# An antibody Fv against an MpsC domain

The target was a Na+-translocating membrane potential-generating system MpsC domain-containing protein from Bacillota.

Target sequence: MTKERMNAIRIIDELIAYFFAQQITDINIDLDYGLSQTEISVQGPCKEEPADLDQLEDVLNSERQEELEEYYSSLLGENRNYHELNLLGALVDGADITFDNQQLSITVYRKRS

Starting Fv: VH: EVQLLESGGDLIQPGGSLRLSCAASGVTVRYNYMSWVRQAPGKGLEWVSIITRKGSIYYADSVKGRFTISRDNSKNTLYLQMHSLRAEDTAVYYCARFLYKNGMNVWGKGTTVTVSS VL: DIVMTQSPSFLSASVGDRVTITCRASQGIKKHLAWYQQKPGKAPKLLIQAAAILRSGVPSRFSGSGSGTEFTLTISSLQPEDFATYYCQQVYTLILTFGQGTKVEIK

Predicted complex (target, then binder):
């Protein structure tokens, strides 16, 4: 499995974990594993605006950092319980986050180098 | 499914007042960054104002003190109240949804304001 | 305010040409730059976000690059539907300034 396919799986894993933490279990996932970029969309019903929405936007739209990407990737194989948002931010180049009509939608992007 | 529709543009004399409206569907004004952008005839895009999800407000220097952005969450509508209008305010005014740090991904069709004596 | 300067202001090109538009910020904006396409009588369309991320449905002949103060939009093989005006916009601050635009015309 290539490094890029492994990263796409990790991103999906972390996004699903975030949705479960918001008590969202009716989840739709769309993966577009393109030549130039990977796009992953996750949506689900959410009754209330998530309290950490602004923090999520800041983290997911921060600079992707290759050094932290490798560090967090090495941690995942052993103890995966903490700082899941920081891992996601280290793996993606940005995200569109919306909460409209009681639906949370997160679309993340990762540029292929 | 997502639509922004501006209204309220008119011909008005310098010094006059006008209120623009932007009716939203598929976008919840309360939960989004909403912005006004204008474009004078034959000219480029000029950002005018933004209201954040939490209600913080920012203006371009060219309109500060004369224009007021607001929203009515019960009507899902964004407003731009304009006072002391000048000839240089003549433009098509667009309503837009801003995705934080990313860009304006939803635009209305615009409403035309003409300030002329 | 962060001033965004595009060059060139006008560009004449033929179908099939490679077109490059540059955008310079008066101070560092990291990757927080958007590119828009606008055709006459229409609202702008967001093409690229975060300097290099294509919006869904944007043809792969469009690409963006850059970080900090210098950014480029490239169209690898110009098509008839690409004749339009292109704008960059900094989205690093909430004073969301646009570049002056680049009009791409048929030669």
């Amino acid at each position: 499995m290539t490094k890029e396919r492994m990263n796409a799986i990790r991103i999906i894993d972390e996004l699903i974990a975030y949705f479960f933490a918001q008590q969202i279990t009716d989840i739709n996932i769309d993966l577009d594993y393109g030549l130039s970029q990977t796009e992953i969309s996750v949506q689900g019903p959410c009754k209330e605006e998530p309290a950490d929405l602004d923090q999520l936007e800041d983290v997911l739209n921060s600079e992707r950092q290759e050094e932290l990407e490798e560090y967090y990737s090495s941690l995942l194989g052993e103890n995966r319980n903490y700082h899941e948002l920081n891992l996601l931010g280290a793996l993606v180049d940005g995200a569109d986050i919306t909460f409209d009509n009681q639906q949370l939608s997160i679309t993340v992007y990762r540029k292929r180098s | 499914e997502v639509q922004l529709l501006e209204s309220g543009g008119d011909l008005i004399q310098p010094g006059g007042s006008l209120r623009l409206s932007c009716a939203a569907s598929g976008v919840t004004v309360r939960y989004n960054y909403m912005s006004w952008v204008r474009q004078a005839p034959g000219k480029g895009l000029e950002w005018v104002s933004i209201i954040t999800r939490k209600g913080s407000i920012y203006y371009a220097d060219s309109v500060k003190g004369r224009f007021t952005i607001s929203r009515d969450n019960s009507k899902n509508t964004l407003y731009l109240q304009m006072h002391s209008l000048r000839a240089e305010d003549t433009a098509v005014y667009y309503c837009a949804r801003f995705l934080y740090k990313n860009g304006m991904n939803v635009w209305g069709k615009g409403t035309t304001v003409t300030v002329s004596s | 305010d962060i001033v965004m300067t595009q060059s060139p202001s006008f560009l004449s090109a033929s179908v099939g040409d490679r077109v490059t538009i540059t955008c310079r910020a008066s101070q560092g904006i990291k990757k927080h730059l958007a590119w828009y396409q606008q055709k006459p009588g229409k609202a702008p369309k967001l093409l690229i976000q975060a300097a290099a991320i294509l919006r869904s449905g944007v043809p792969s002949r469009f690409s963006g690059s850059g970080s900090g103060t210098e950014f480029t939009l490239t169209i690898s093989s110009l098509q008839p539907e690409d004749f339009a005006t292109y704008y960059c916009q900094q989205v690093y601050t909430l004073i969301l300034t646009f570049g002056q635009g680049t009009k791409v015309e048929i030669k």

The site on the target was acidic, spanning a helix (Asp54, Glu57, Asp58, Asn61), strands (Gln37, Asp93 to Asp100, Tyr109, Lys111) and nearby loops. Numbering ran sequentially along each chain. Every structure and binding effect here was computed, not measured. Each step altered the template, the best design so far.

## CDR-L2 and the heavy-chain loops

Step 1 changed light-chain alanine 50 and isoleucine 53 to histidine. Of the two designs, the template was the better predicted binder. Both histidines met target Tyr109 and formed hydrogen bonds, but position 53 left target Asp93 and Lys111. Light-chain Lys31 also lost its bonds to the backbone of target Ser62 and Asp93, perhaps outweighing the gains.

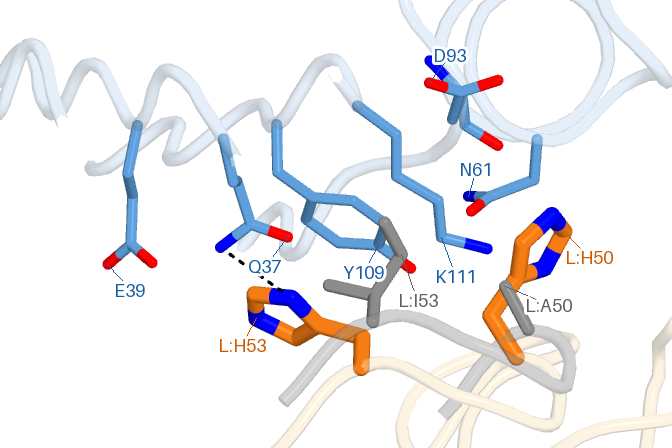
Light-chain alanine 50 and isoleucine 53 to histidine near target Asp93 and Tyr109, with old side chains gray, new ones orange and target residues blue. Throughout, dashed lines are the polar contacts of just the one model drawn; some don't hold up in repeat predictions, and the text doesn't count them.

Step 2 changed heavy-chain tyrosine 33 to glutamate and leucine 99 to valine. With these installed, the Fv was predicted to be a far inferior binder, and it could not be placed reliably. Tyr33 had grazed target Asp54 and Glu57, which might repel glutamate, while valine might fall short of target Asp96, where leucine had rested.

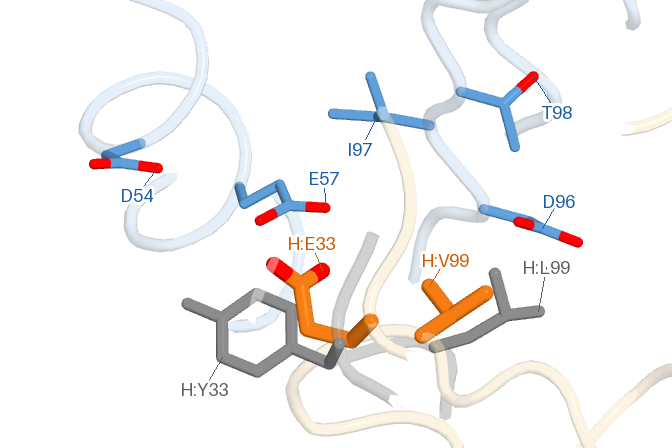
Heavy-chain tyrosine 33 to glutamate and leucine 99 to valine, with target Asp54, Glu57 and Asp96.

Step 3 changed heavy-chain tyrosine 31 to histidine and light-chain alanine 52 to phenylalanine. The pair increased predicted affinity and became part of the template. Histidine kept tyrosine's packing against target Glu49 and Phe99 and added a hydrogen bond to Glu49. Phenylalanine covered target Asp93 and Lys111, plausibly filling space that alanine had left open.

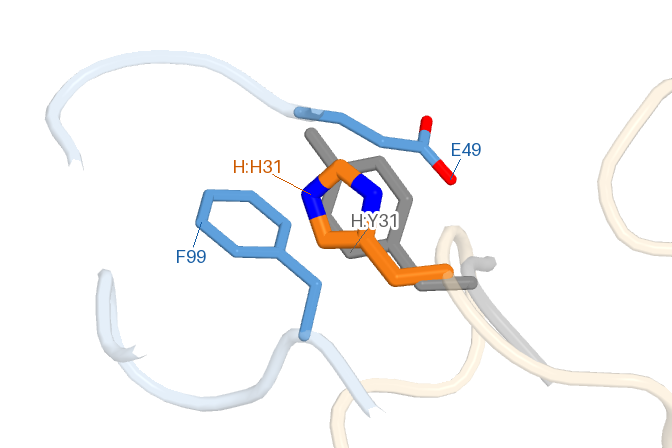
Heavy-chain tyrosine 31 to histidine, with target Glu49 and Phe99.

## Around CDR-H1

Step 4 changed heavy-chain histidine 31 to tryptophan and asparagine 32 to arginine. What this produced was far weaker predicted binding, with no dependable pose. Asn32 had hydrogen-bonded to target Asp100, and either larger side chain might have crowded this edge.

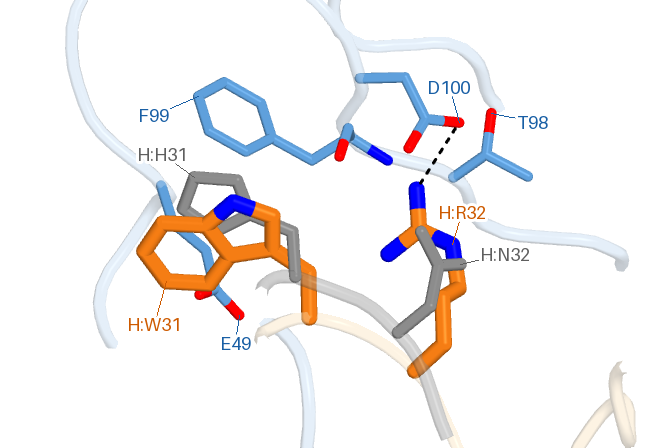
Heavy-chain histidine 31 to tryptophan and asparagine 32 to arginine, with target Glu49 and Asp100.

Step 5 changed heavy-chain histidine 31 to tyrosine and light-chain histidine 32 to arginine. Placed in the template, they shifted predicted binding unfavorably. Tyrosine lacked the bond to target Glu49, and arginine, like its predecessor, only brushed target Asn61. Light-chain Lys31 again lost both bonds to the target backbone, possibly disturbed by its new neighbor.

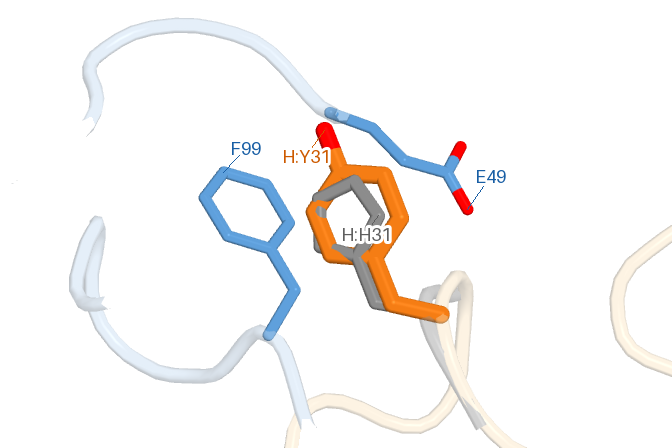
Heavy-chain histidine 31 to tyrosine, with target Glu49 and Phe99.

Step 6 changed only heavy-chain asparagine 32 to arginine. The template was by far the better predicted binder, and the variant's pose was uncertain. Arginine alone could therefore account for step 4. Its charge suited target Asp100, so bulk was the likelier problem.

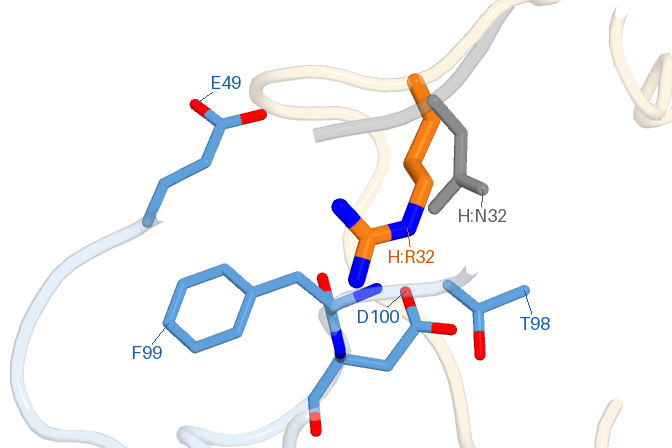
Heavy-chain asparagine 32 to arginine, overlaid on the template's pose near target Asp100.

## CDR-L2 and the target's strands

Step 7 changed heavy-chain histidine 31 to tyrosine and light-chain isoleucine 53 to phenylalanine. With both installed, the Fv was predicted to be a roughly equivalent binder. Phenylalanine kept target Tyr109 and traded Asp93 for Gln37 and Glu39, while tyrosine gave up the bond to target Glu49. Gains and losses apparently balanced, and the template stayed.

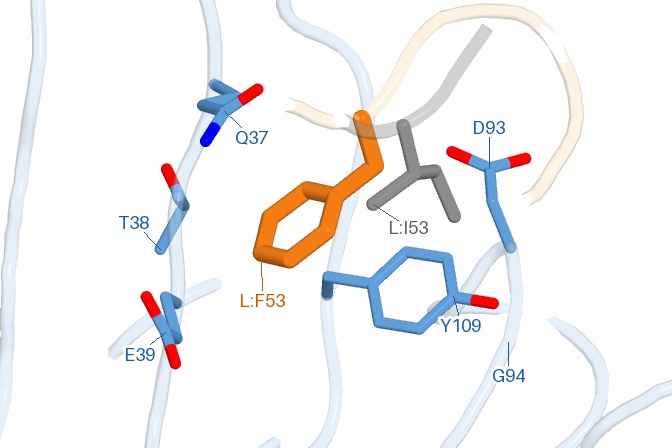
Light-chain isoleucine 53 to phenylalanine, with target Gln37, Glu39 and Tyr109.

Step 8 changed heavy-chain leucine 99 to glycine and light-chain isoleucine 53 to valine. The pair sharply decreased predicted affinity. Glycine made no lasting contact where leucine had met target Asp96, and valine kept target Tyr109 but lost Asp93. Both removed packing, and glycine may also have loosened CDR-H3.

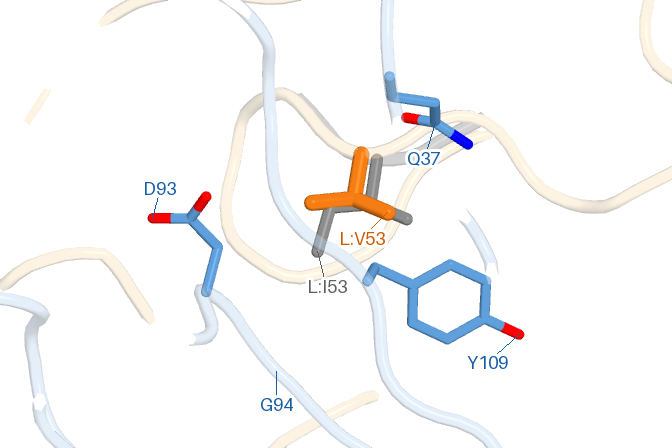
Light-chain isoleucine 53 to valine, with target Asp93 and Tyr109.

Step 9 changed heavy-chain histidine 31 to lysine and light-chain phenylalanine 52 to histidine. The result was much weaker predicted binding. Lysine formed a salt bridge to target Glu49, but heavy-chain Arg53 lost its own bridge to that residue, suggesting competition. The smaller, more polar ring at 52 held target Lys111 but no longer covered Asp93.

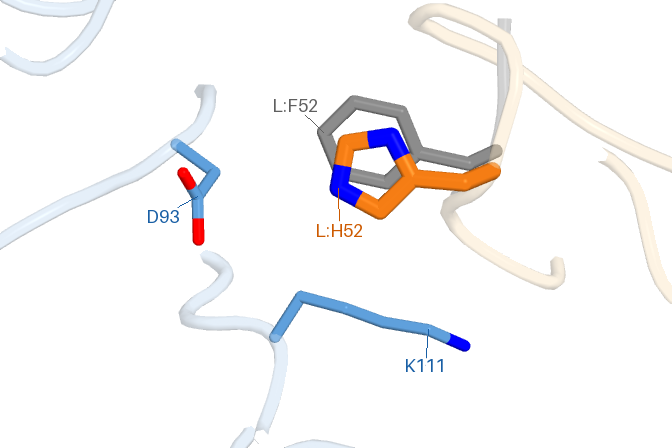
Light-chain phenylalanine 52 to histidine, with target Asp93 and Lys111.

Step 10 changed light-chain leucine 54 to tyrosine. In the template, it shifted predicted binding favorably and was kept. Leucine had offered only a backbone hydrogen bond to target Gln37. Tyrosine retained this, lay against Gln37 and hydrogen-bonded to target Ser36, so a ring bearing a hydroxyl seemed well suited to this polar edge.

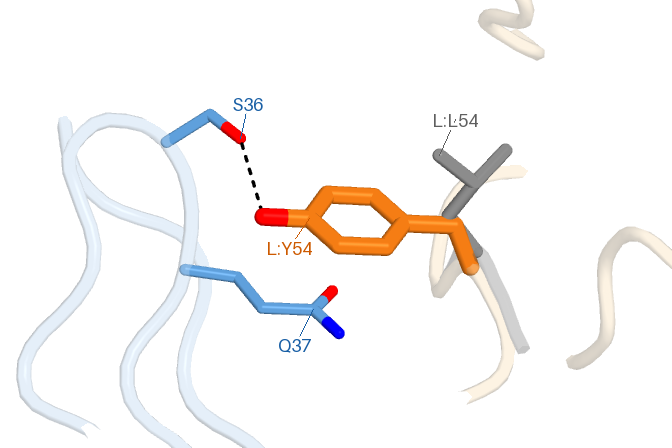
Light-chain leucine 54 to tyrosine, with target Ser36 and Gln37.

## The acidic helix and the Asp100 edge

Step 11 changed heavy-chain arginine 53 to histidine and light-chain tyrosine 54 to serine. Of the two designs, the template was much the better predicted binder. Arginine had formed salt bridges to target Glu49, Asp54 and Glu57; histidine, shorter and mostly neutral, made only a hydrogen bond to Asp54. Serine kept just the backbone bond to target Gln37, so either change could have contributed.

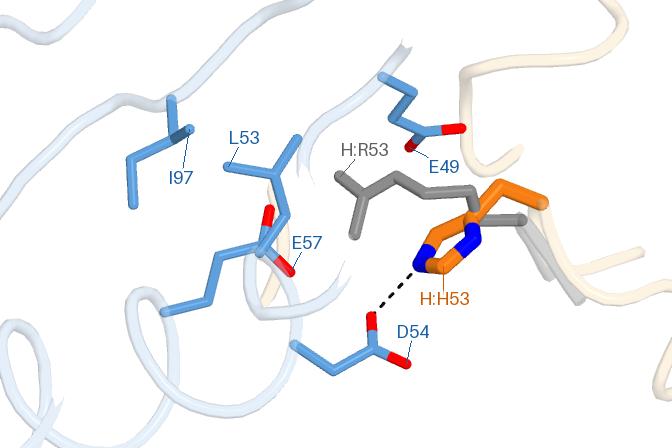
Heavy-chain arginine 53 to histidine, with target Glu49, Asp54 and Glu57.

Step 12 changed heavy-chain threonine 28 to aspartate and asparagine 102 to serine. With these installed, the Fv was predicted to be a superior binder, and it became the template. Aspartate kept the bonds to target Asp100 and Asn101 and packed against Asp100 despite their like charges. Serine held target Ala95 and Asp96 but dropped Asn61. These contacts did not readily explain the gain, though heavy-chain Arg53 also picked up target Leu53, and light-chain Gln49 met target Tyr109.

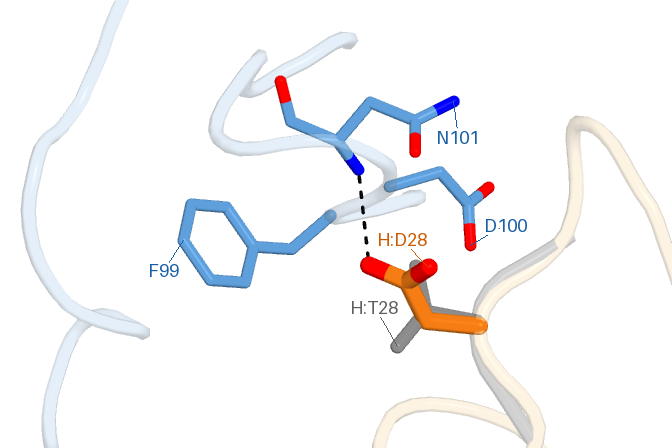
Heavy-chain threonine 28 to aspartate, with target Asp100 and Asn101.

Step 13 changed heavy-chain glycine 26 to arginine and asparagine 32 to serine. The pair hardly altered predicted affinity and was not kept. Position 26 still only skimmed target Asp100 and Asn101, and serine lost the hydrogen bond to Asp100. That bond seemed dispensable here, consistent with size mattering more at position 32.

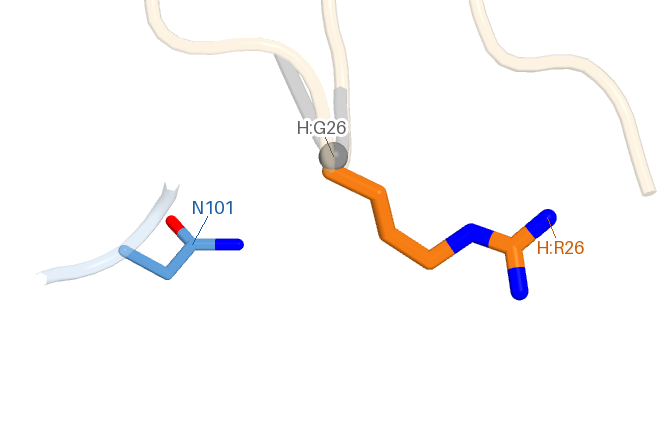
Heavy-chain glycine 26 to arginine, with target Asn101.

Step 14 changed heavy-chain arginine 53 to leucine and tyrosine 100 to lysine. What followed was far weaker predicted binding, without a trustworthy pose. Leucine could not replace arginine's salt bridges. Lysine suited the helix in charge but lacked the ring that had lain against target Glu57 and Asp58, and the hydroxyl available to bond Asp58.

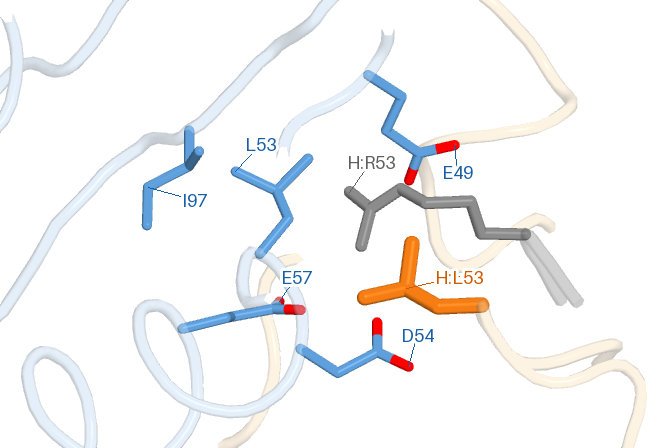
Heavy-chain arginine 53 to leucine, with target Glu49, Asp54 and Glu57.

Step 15 changed heavy-chain tyrosine 33 to valine and arginine 53 to serine. Placed in the template, they shifted predicted binding very unfavorably and left the pose unresolved. Serine lacked the reach and charge for the target's acidic cluster. Tyr33 had made little contact, but may have supported the surrounding loops.

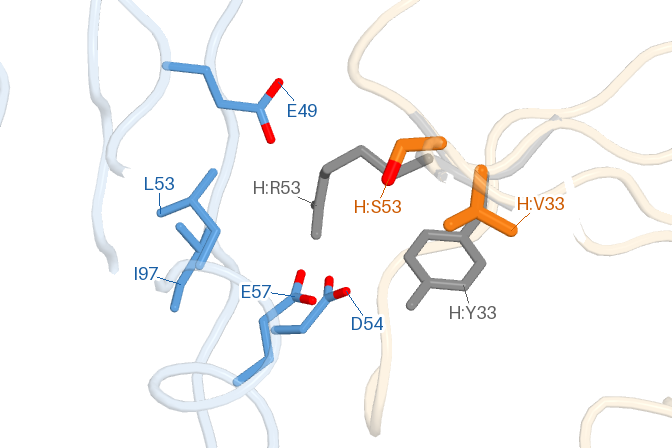
Heavy-chain tyrosine 33 to valine and arginine 53 to serine, overlaid on the template's pose near target Asp54 and Glu57.

## CDR-H1 beside Glu49

Step 16 changed heavy-chain histidine 31 and tyrosine 33 to glutamate. The template was the far better predicted binder, and the variant had no convincing placement. The old residues had faced target Glu49, Asp54 and Glu57, making charge repulsion a likely cause.

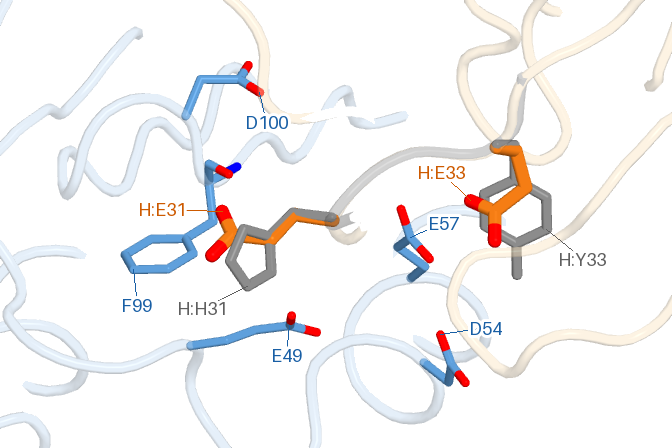
Heavy-chain histidine 31 and tyrosine 33 to glutamate, overlaid on the template's pose near target Glu49, Asp54 and Glu57.

Step 17 changed heavy-chain histidine 31 to tyrosine alone. With it installed, the Fv was predicted to be about an equivalent binder, so histidine stayed. Tyrosine packed against target Glu49 and Phe99 without the hydrogen bond, which apparently mattered little. By inference, light-chain Phe52 probably drove the gain in step 3, and light-chain Arg32 the loss in step 5.

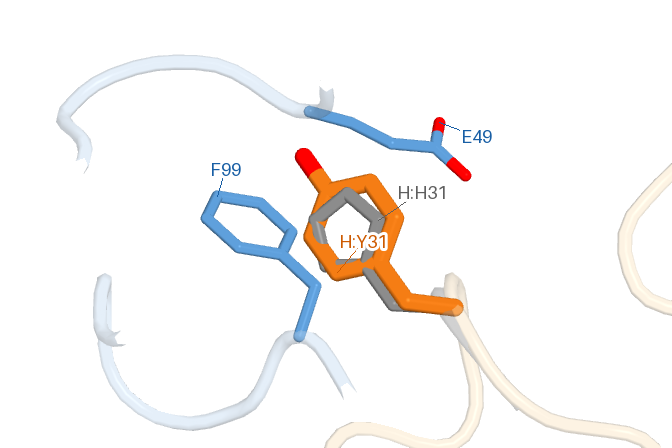
Heavy-chain histidine 31 to tyrosine, with target Glu49 and Phe99.

## What the target wanted

The best design came from step 12 and carried heavy-chain Asp28, His31 and Ser102 with light-chain Phe52 and Tyr54. It was predicted to bind far better than the start, with a confidently modelled interface.

Final Fv: VH: EVQLLESGGDLIQPGGSLRLSCAASGVDVRHNYMSWVRQAPGKGLEWVSIITRKGSIYYADSVKGRFTISRDNSKNTLYLQMHSLRAEDTAVYYCARFLYKSGMNVWGKGTTVTVSS VL: DIVMTQSPSFLSASVGDRVTITCRASQGIKKHLAWYQQKPGKAPKLLIQAAFIYRSGVPSRFSGSGSGTEFTLTISSLQPEDFATYYCQQVYTLILTFGQGTKVEIK

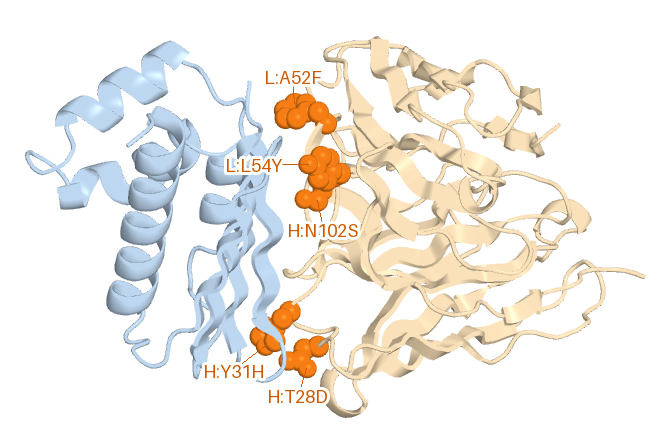
The final complex, with the target pale blue, the Fv pale orange and side chains differing from the start as orange spheres.

On the heavy chain, the predictions favored long, positive Arg53 at the target's acidic cluster, Tyr100 against the helix, Leu99 over target Asp96, and Tyr33, although these were only replaced in paired changes. Position 31 accepted histidine or tyrosine, position 32 suited a small polar residue, and Asp28 with Ser102 helped as a pair. Lys54 and Arg97 supplied salt bridges that went untested.

On the light chain, they favored phenylalanine at 52, isoleucine or phenylalanine at 53 and tyrosine at 54, with Lys31 bonded to the target backbone and Arg55 paired with target Asp96.

They argued against arginine at heavy-chain 32 and, less directly, against glutamate facing the acidic cluster or shrinking the side chains that packed against the target. Even on this acidic surface, added positive charge was no sure route to tighter predicted binding.